# Designing a minibinder against ribosomal protein bS6

The target is bS6, a protein of the small ribosomal subunit, from Elusimicrobiota.

Target sequence: MNYESTFIISPEVPAEKVEELTAKAVKIIEDSKGTFKTAQQFGKKRFAYPINKLREGSYVYTEFSGSGETINALENFFKFNDLIVRFLTVKVEKKKVVEKKTAKTEPQAVAPQEAKTTNDGGKIK

Starting binder, 91 residues: GPGEPEEHVLEFEQLGNRVRVTVTKKARYLFLVRLEVNGVSEEYMRMIRPGEEDIEEELWELVERAMRERFRINPKNMREPIRELIRAANQ

Predicted structure:
């Protein structure tokens, strides 16, 4: 089973400790017979809304494969670590998922209307 | 990064301010939003839990709140273009 796990580390935690927590998560995955694939530290990012009175946190994203034992071990680590603010582990669906949107036309991400107020270099009103 | 993240960009002007909104889907439920107003930028990251129904609305609220609180710009007229941007990024 393939999984993605994202966890948010308290902002007072220095980058060196964030690296240690990430390495510990990887070790837990491997010690519970999982296979680590990748980890990416996104650094300290703002939240849109406060979480536990915090306005930011350090985001770590990882991909791995494993079993329910792997998930339990990893999530127990997150649950019982006071430095982990939030986490989310989800199952990754493989590329075997059929393309269910083969009949879609493109919507572009471009703003729709030519501004009728001014066109002085803005592409959008 | 070099992992080929899909960036989706919308540029517009609001009250004489040049605005750029960039949405990048980092994972199924993890999004990076960059707001740039007149060259001043901020990045926000949002992890949306499974079962939360409307990723477009959640990220629109992020953009609206950040523009209003950080940059003092009300982007209400851009709701649908910004939701369309988010929809494109989420595909």
């Amino acid at each position: 089973m393939n999984y993605e796990s994202t966890f948010i580390i308290s902002p007072e935690v220095p980058a060196e400790k964030v690296e240690e927590l990430t390495a510990k998560a990887v070790k837990i995955i491997e010690d519970s017979k999982g296979t680590f694939k990748t980890a990416q530290q996104f650094g300290k990012k703002r939240f849109a809304y406060p979480i536990n009175k915090l306005r930011e946190g350090s985001y770590v994203y990882t991909e791995f494969s494993g079993s329910g034992e792997t998930i339990n071990a990893l999530e127990n680590f997150f649950k019982f670590n006071d430095l982990i603010v939030r986490f989310l582990t989800v199952k990754v669906e493989k590329k075997k998922v059929v393309e269910k949107k083969t009949a879609k036309t493109e919507p572009q991400a471009v703003a729709p209307q030519e501004a009728k107020t001014t066109n002085d270099g803005g592409k959008i009103k | 990064g070099p992992g080929e993240p899909e960036e989706h960009v919308l540029e517009f002007e609001q009250l004489g301010n040049r605005v750029r909104v960039t949405v990048t889907k980092k994972a199924r439920y993890l999004f990076l939003v960059r707001l740039e107003v007149n060259g001043v930028s901020e990045e926000y990251m949002r992890m949306i839990r499974p079962g939360e129904e409307d990723i477009e609305e959640e990220l629109w609220e992020l953009v609206e709140r950040a523009m209003r609180e950080r940059f003092r710009i009300n982007p209400k007229n851009m709701r649908e273009p910004i939701r369309e941007l988010i929809r494109a990024a989420n595909q």

The binder lays its sheet against the target's strands. Its fourth strand makes backbone hydrogen bonds through M45, while E42 and E43 form salt bridges with target R46 and K45. Binder L30 and M47 cover a patch around target T6, and the binder's first helix rests on target A48 and Y49.

Nothing here was measured: every structure and every change in binding is a model's prediction. Each mutant is built from, and compared with, the best design so far, called the incumbent.

## The sheet and its loops

Problem: Binder V9 has no steady target contact. M45 lies against target F42, K45 and Y59, and its backbone hydrogen-bonds to R46 and Y59. What does V9I+M45E do?

Solution: Computed binding drops sharply, and the model cannot place the mutant reliably. Burying a charge against two aromatic rings is a likely cause, though V9I is not tested separately.

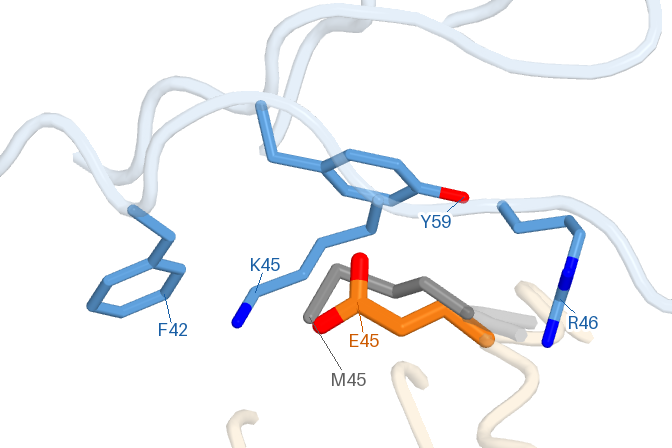
M45E beside target F42, K45, R46 and Y59, with the old side chain gray, the new one orange and target residues blue. Only one of the repeated predictions is pictured each time, with dashes for its possible hydrogen bonds; some don't hold up in repeat predictions, and the text doesn't count them.

Problem: Binder P5 and L15 sit in loops, neither in steady contact with the target. How does P5G+L15E fare?

Solution: Computed binding goes up, making this the incumbent. Neither new residue holds a contact, but the pose shifts. Binder P2 reaches target Y61, R28 hydrogen-bonds to the K91 backbone, and R49 trades a backbone hydrogen bond and an unfavorable approach to target R86 for packing on L88. The benefit may be indirect, and neither edit can claim it alone.

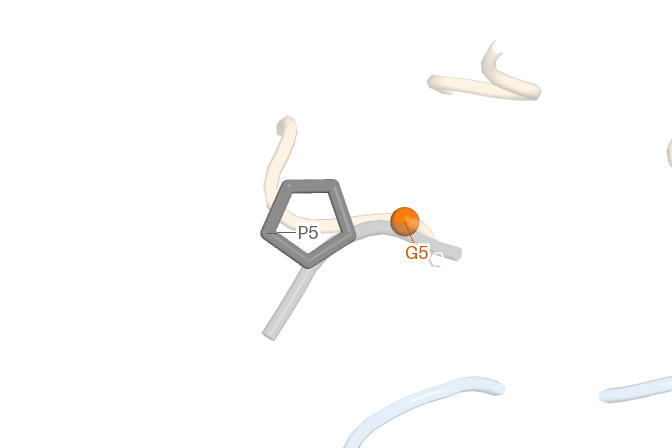
P5G, with the old binder laid onto the new pose.

Problem: Binder P2 now rests on target Y61. Y29 touches target E4, T6, L88 and V90, and hydrogen-bonds to T6. What follows from P2A+Y29L?

Solution: Computed binding goes down. A2 loses its hold, L29 keeps only L88, and binder R49 returns toward target R86. Leucine lacks tyrosine's reach and hydroxyl, which may matter, but so may the lost proline contact.

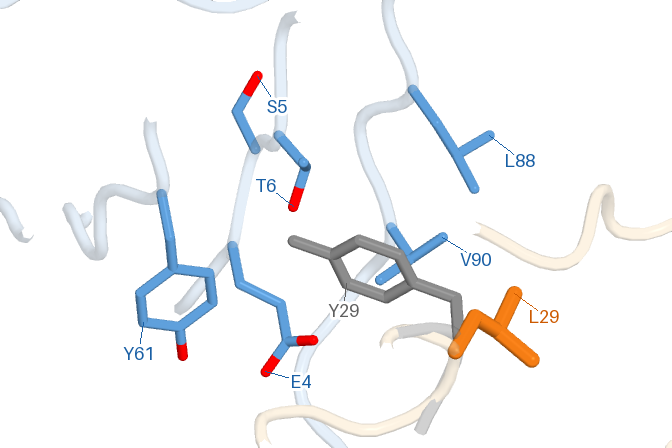
Y29L with target E4, S5, T6, Y61, L88 and V90.

## The helices and the strand edge

Problem: Binder L62, in the first helix, leans on target A48. What about L62M?

Solution: Computed binding holds steady, so the incumbent stays. Methionine also covers A48, while binder E42 and E43 gain packing on target R46 and K45. Either nonpolar side chain seems adequate for this small contact.

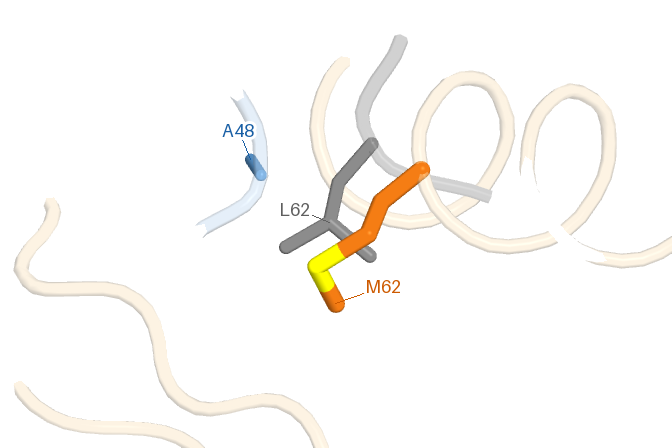
L62M next to target A48.

Problem: Binder N90, in the second helix, has no lasting target contact. Does N90D matter?

Solution: There is little change in computed binding, and the edit is dropped. D90 finds no partner either. Binder R70 moves away from the like charge of target R46, without evident benefit.

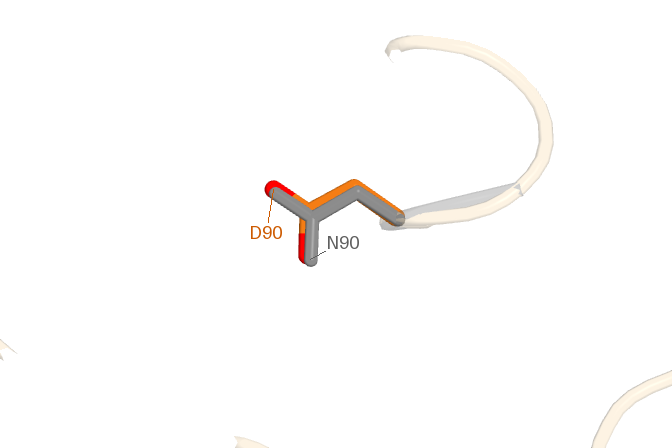
N90D, with the old binder superposed on the new pose.

Problem: Binder D54 and Q91 are loop residues that do not engage the target. What comes of D54P+Q91E?

Solution: Computed binding stays level, and the incumbent remains. Neither replacement makes a steady contact. Binder R28 loses its hydrogen bond to target K91, suggesting that this bond is dispensable.

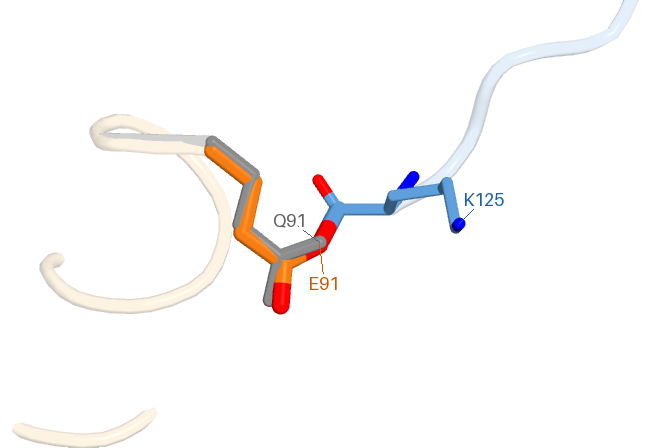
Q91E and target K125, with the old binder laid onto the new pose.

Problem: In the incumbent, binder E42 on the fourth strand only grazes target R46. How does E42F compare?

Solution: The edit leaves computed binding about where it was and is not kept. The ring does pack on R46, as aromatics often do on arginine, but perhaps only replaces what the opposite charge offered.

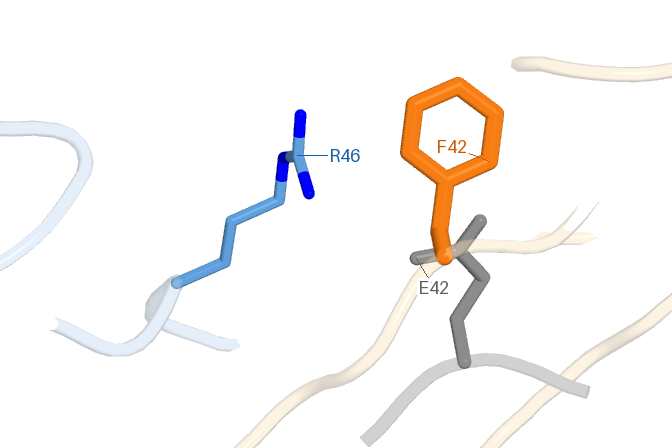
E42F beside target R46.

## Around target F42

Problem: Binder K26, on the second strand, lies against target F42. What happens with K26E?

Solution: Computed binding rises, and this mutant becomes the incumbent. E26 still touches F42, and binder R28 lets go of target K91. No new salt bridge explains the gain. Plausibly, a negative charge suits a target face rich in lysine and arginine.

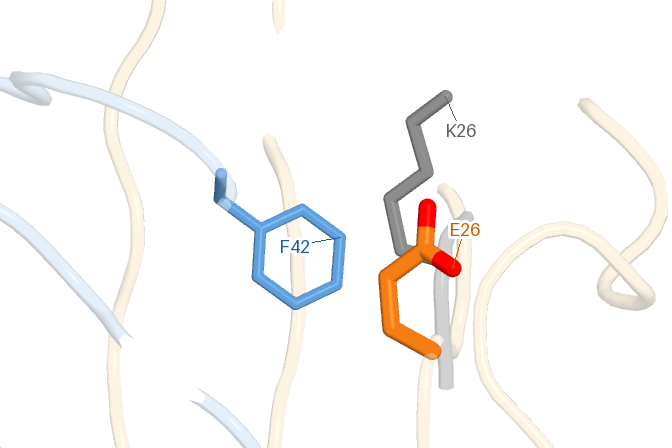
K26E against target F42.

Problem: Binder P2 now touches target Q40, F42 and Y61, E6 brushes N119, and R49 packs on L88. What does P2N+E6N+R49P do?

Solution: Computed binding hardly moves, and the incumbent stands. N2 and N6 make no steady contact, and P49 only skims L88. These peripheral contacts appear expendable, unless the edits offset one another.

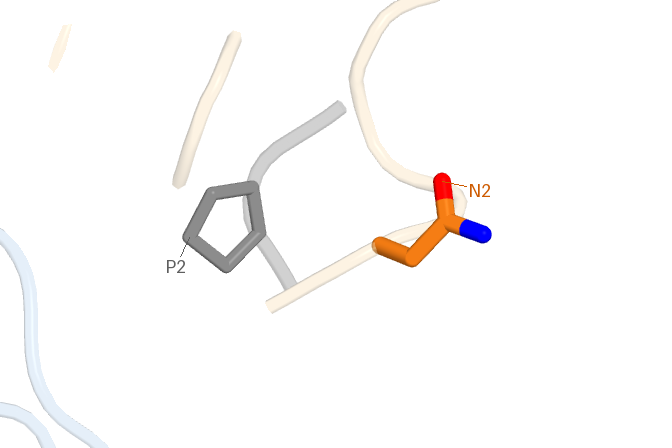
P2N, with the old binder overlaid on the new pose.

Problem: Binder M45 still sits among target F42, K45 and Y59, its backbone paired with R46. Binder R65 lies on target Y49. What is the effect of M45F+R65G?

Solution: Computed binding falls steeply, and no trustworthy pose emerges. A rigid ring may not fit where flexible methionine does, while glycine removes the side chain on Y49 and can weaken the helix. Both mutants that replace M45 fare this way, implicating it, although each carries a second edit.

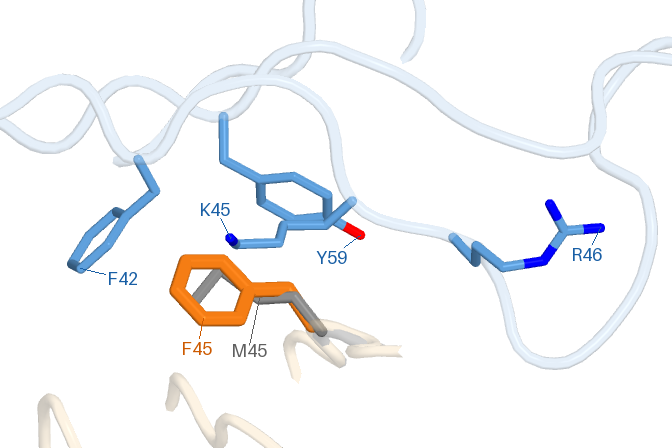
M45F with target F42, K45, R46 and Y59, the mutant laid onto the earlier design's pose.

Problem: Binder E11 makes no steady target contact, and E26 touches target F42. How does E11K+E26L fare?

Solution: Down goes computed binding. L26 still meets F42 and K11 finds no partner. Binder A27 leaves target Y61, while R28 regains K91. Both edits make the binder more positive, which could be unfavorable against this basic face.

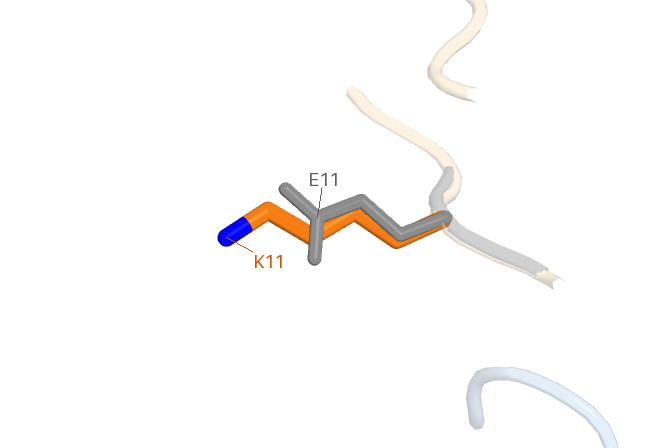
E11K, with the old binder superposed on the new pose.

## The outer positions and the patch at target L88

Problem: Binder Q14, on the first strand, and loop residues R72 and P75 all lack steady target contacts. What comes of Q14I+R72G+P75L?

Solution: Computed binding goes up, and all three edits join the incumbent. The pose shifts, but none of the new residues holds on to the target, so the contacts do not explain the result. Isoleucine's preference for strands or the loss of a positive charge might contribute.

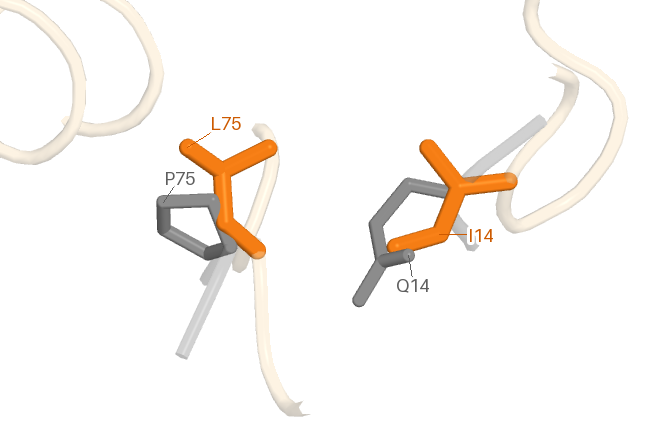
Q14I and P75L in close-up.

Problem: Binder M47 spreads across target T6, I8, R86, F87 and L88, while I48 has no steady contact. What does M47V+I48F do?

Solution: The pair raises computed binding and is carried forward. V47 touches just T6 and L88, F48 brushes L88, and binder L30 gains target Y61. A compact, strand-favoring valine may let the sheet settle better, though the two edits are not separated.

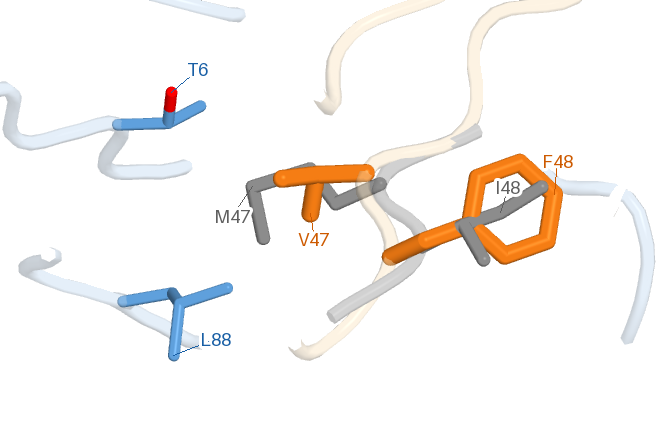
M47V+I48F with target T6 and L88, the old binder laid onto the new pose.

Problem: Binder G3 lightly touches target Q40 and F42. What about G3A?

Solution: Computed binding is essentially unchanged, so glycine stays. A3 has no steady contact, and binder P2 slips off target Q40 and Y61. Again, the binder's N-terminal contacts seem to add little.

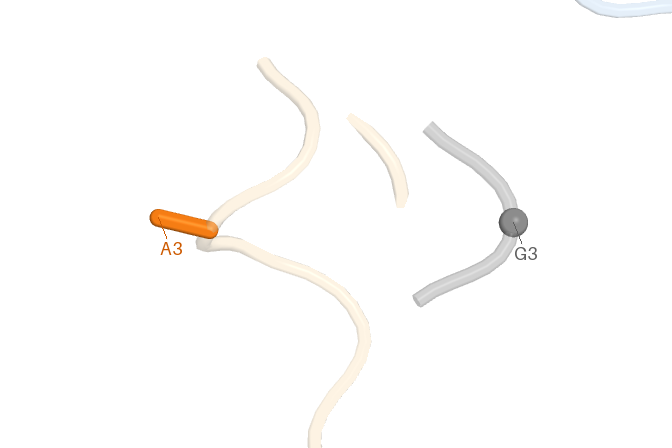
G3A, with the old binder overlaid on the new pose.

Problem: Binder F48 grazes target L88, and E58 in the first helix grazes target Y49. What follows from F48L+E58V?

Solution: Computed binding goes down by a large margin. L48 still brushes L88, V58 loses Y49, and binder Y44 gains target F47. Such small contact changes do not account for the drop. Valine suits helices poorly and removes a negative charge, and F48 may support the binder's own fold.

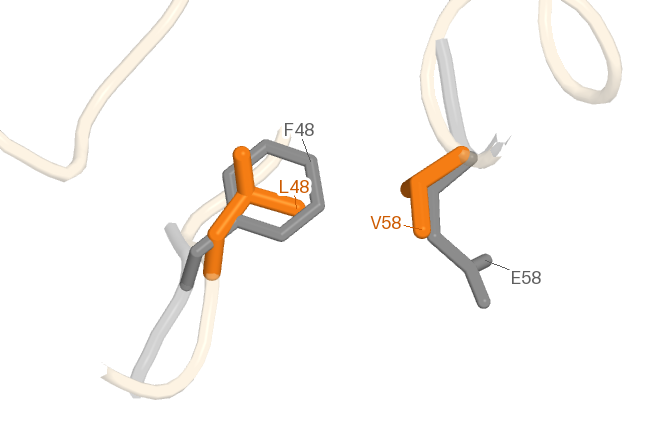
F48L+E58V, with the old binder laid onto the new pose.

## The second strand

Problem: Binder E26 rests on target F42. How does E26Y compare?

Solution: Computed binding declines, and glutamate is retained. Y26 also packs on F42, as lysine and leucine do. Since all four residues make this contact, glutamate's advantage probably comes from its charge.

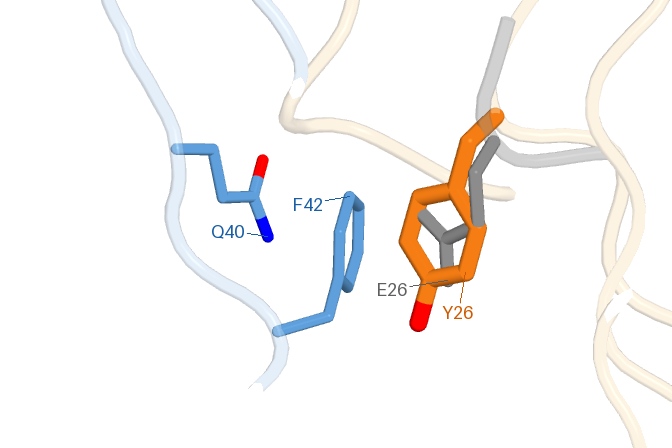
E26Y with target Q40 and F42.

## What the target asks of a binder

The best design carries P5G+Q14I+L15E+K26E+M47V+I48F+R72G+P75L. Its computed binding is far above that of the start, and its interface is predicted with confidence.

Final sequence: GPGEGEEHVLEFEIEGNRVRVTVTKEARYLFLVRLEVNGVSEEYMRVFRPGEEDIEEELWELVERAMRERFGINLKNMREPIRELIRAANQ

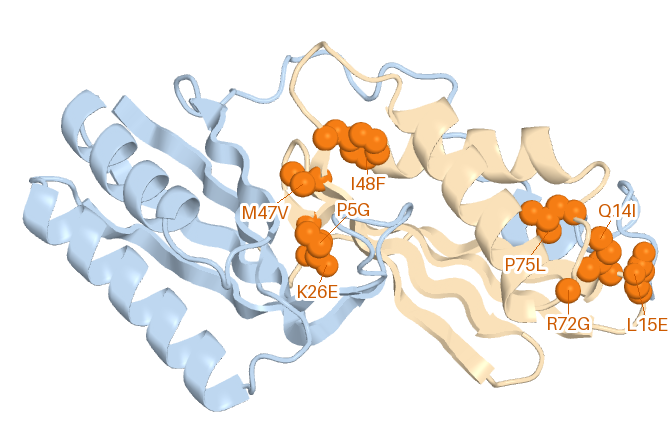
The final complex, with the target pale blue, the binder pale orange and side chains that differ from the start as orange spheres.

The predictions favor a binder strand that pairs with the backbone of target R46, with methionine at binder position 45 nestled among target F42, K45 and Y59. Around it, binder L30 covers target F42, Y59 and Y61, V47 meets T6 and L88 with F48 alongside, and Y29 reaches V90. In the helix, leucine or methionine at position 62 serves target A48, while R65 lies on Y49.

They also favor well-placed acidic residues. Glutamate is the best residue tried at binder position 26, and E42 and E43 form salt bridges with target R46 and K45, though phenylalanine does about as well at 42. In the final model, binder E15 and I14 also reach K123 and G122 in the target's tail, contacts not seen when those edits were introduced.

The predictions argue against tyrosine or lysine at binder position 26 and, less certainly because the edits came in pairs, against replacing M45, shortening Y29 or combining F48L with E58V. Extra contacts alone are a poor guide here: a smaller footprint can accompany higher computed binding.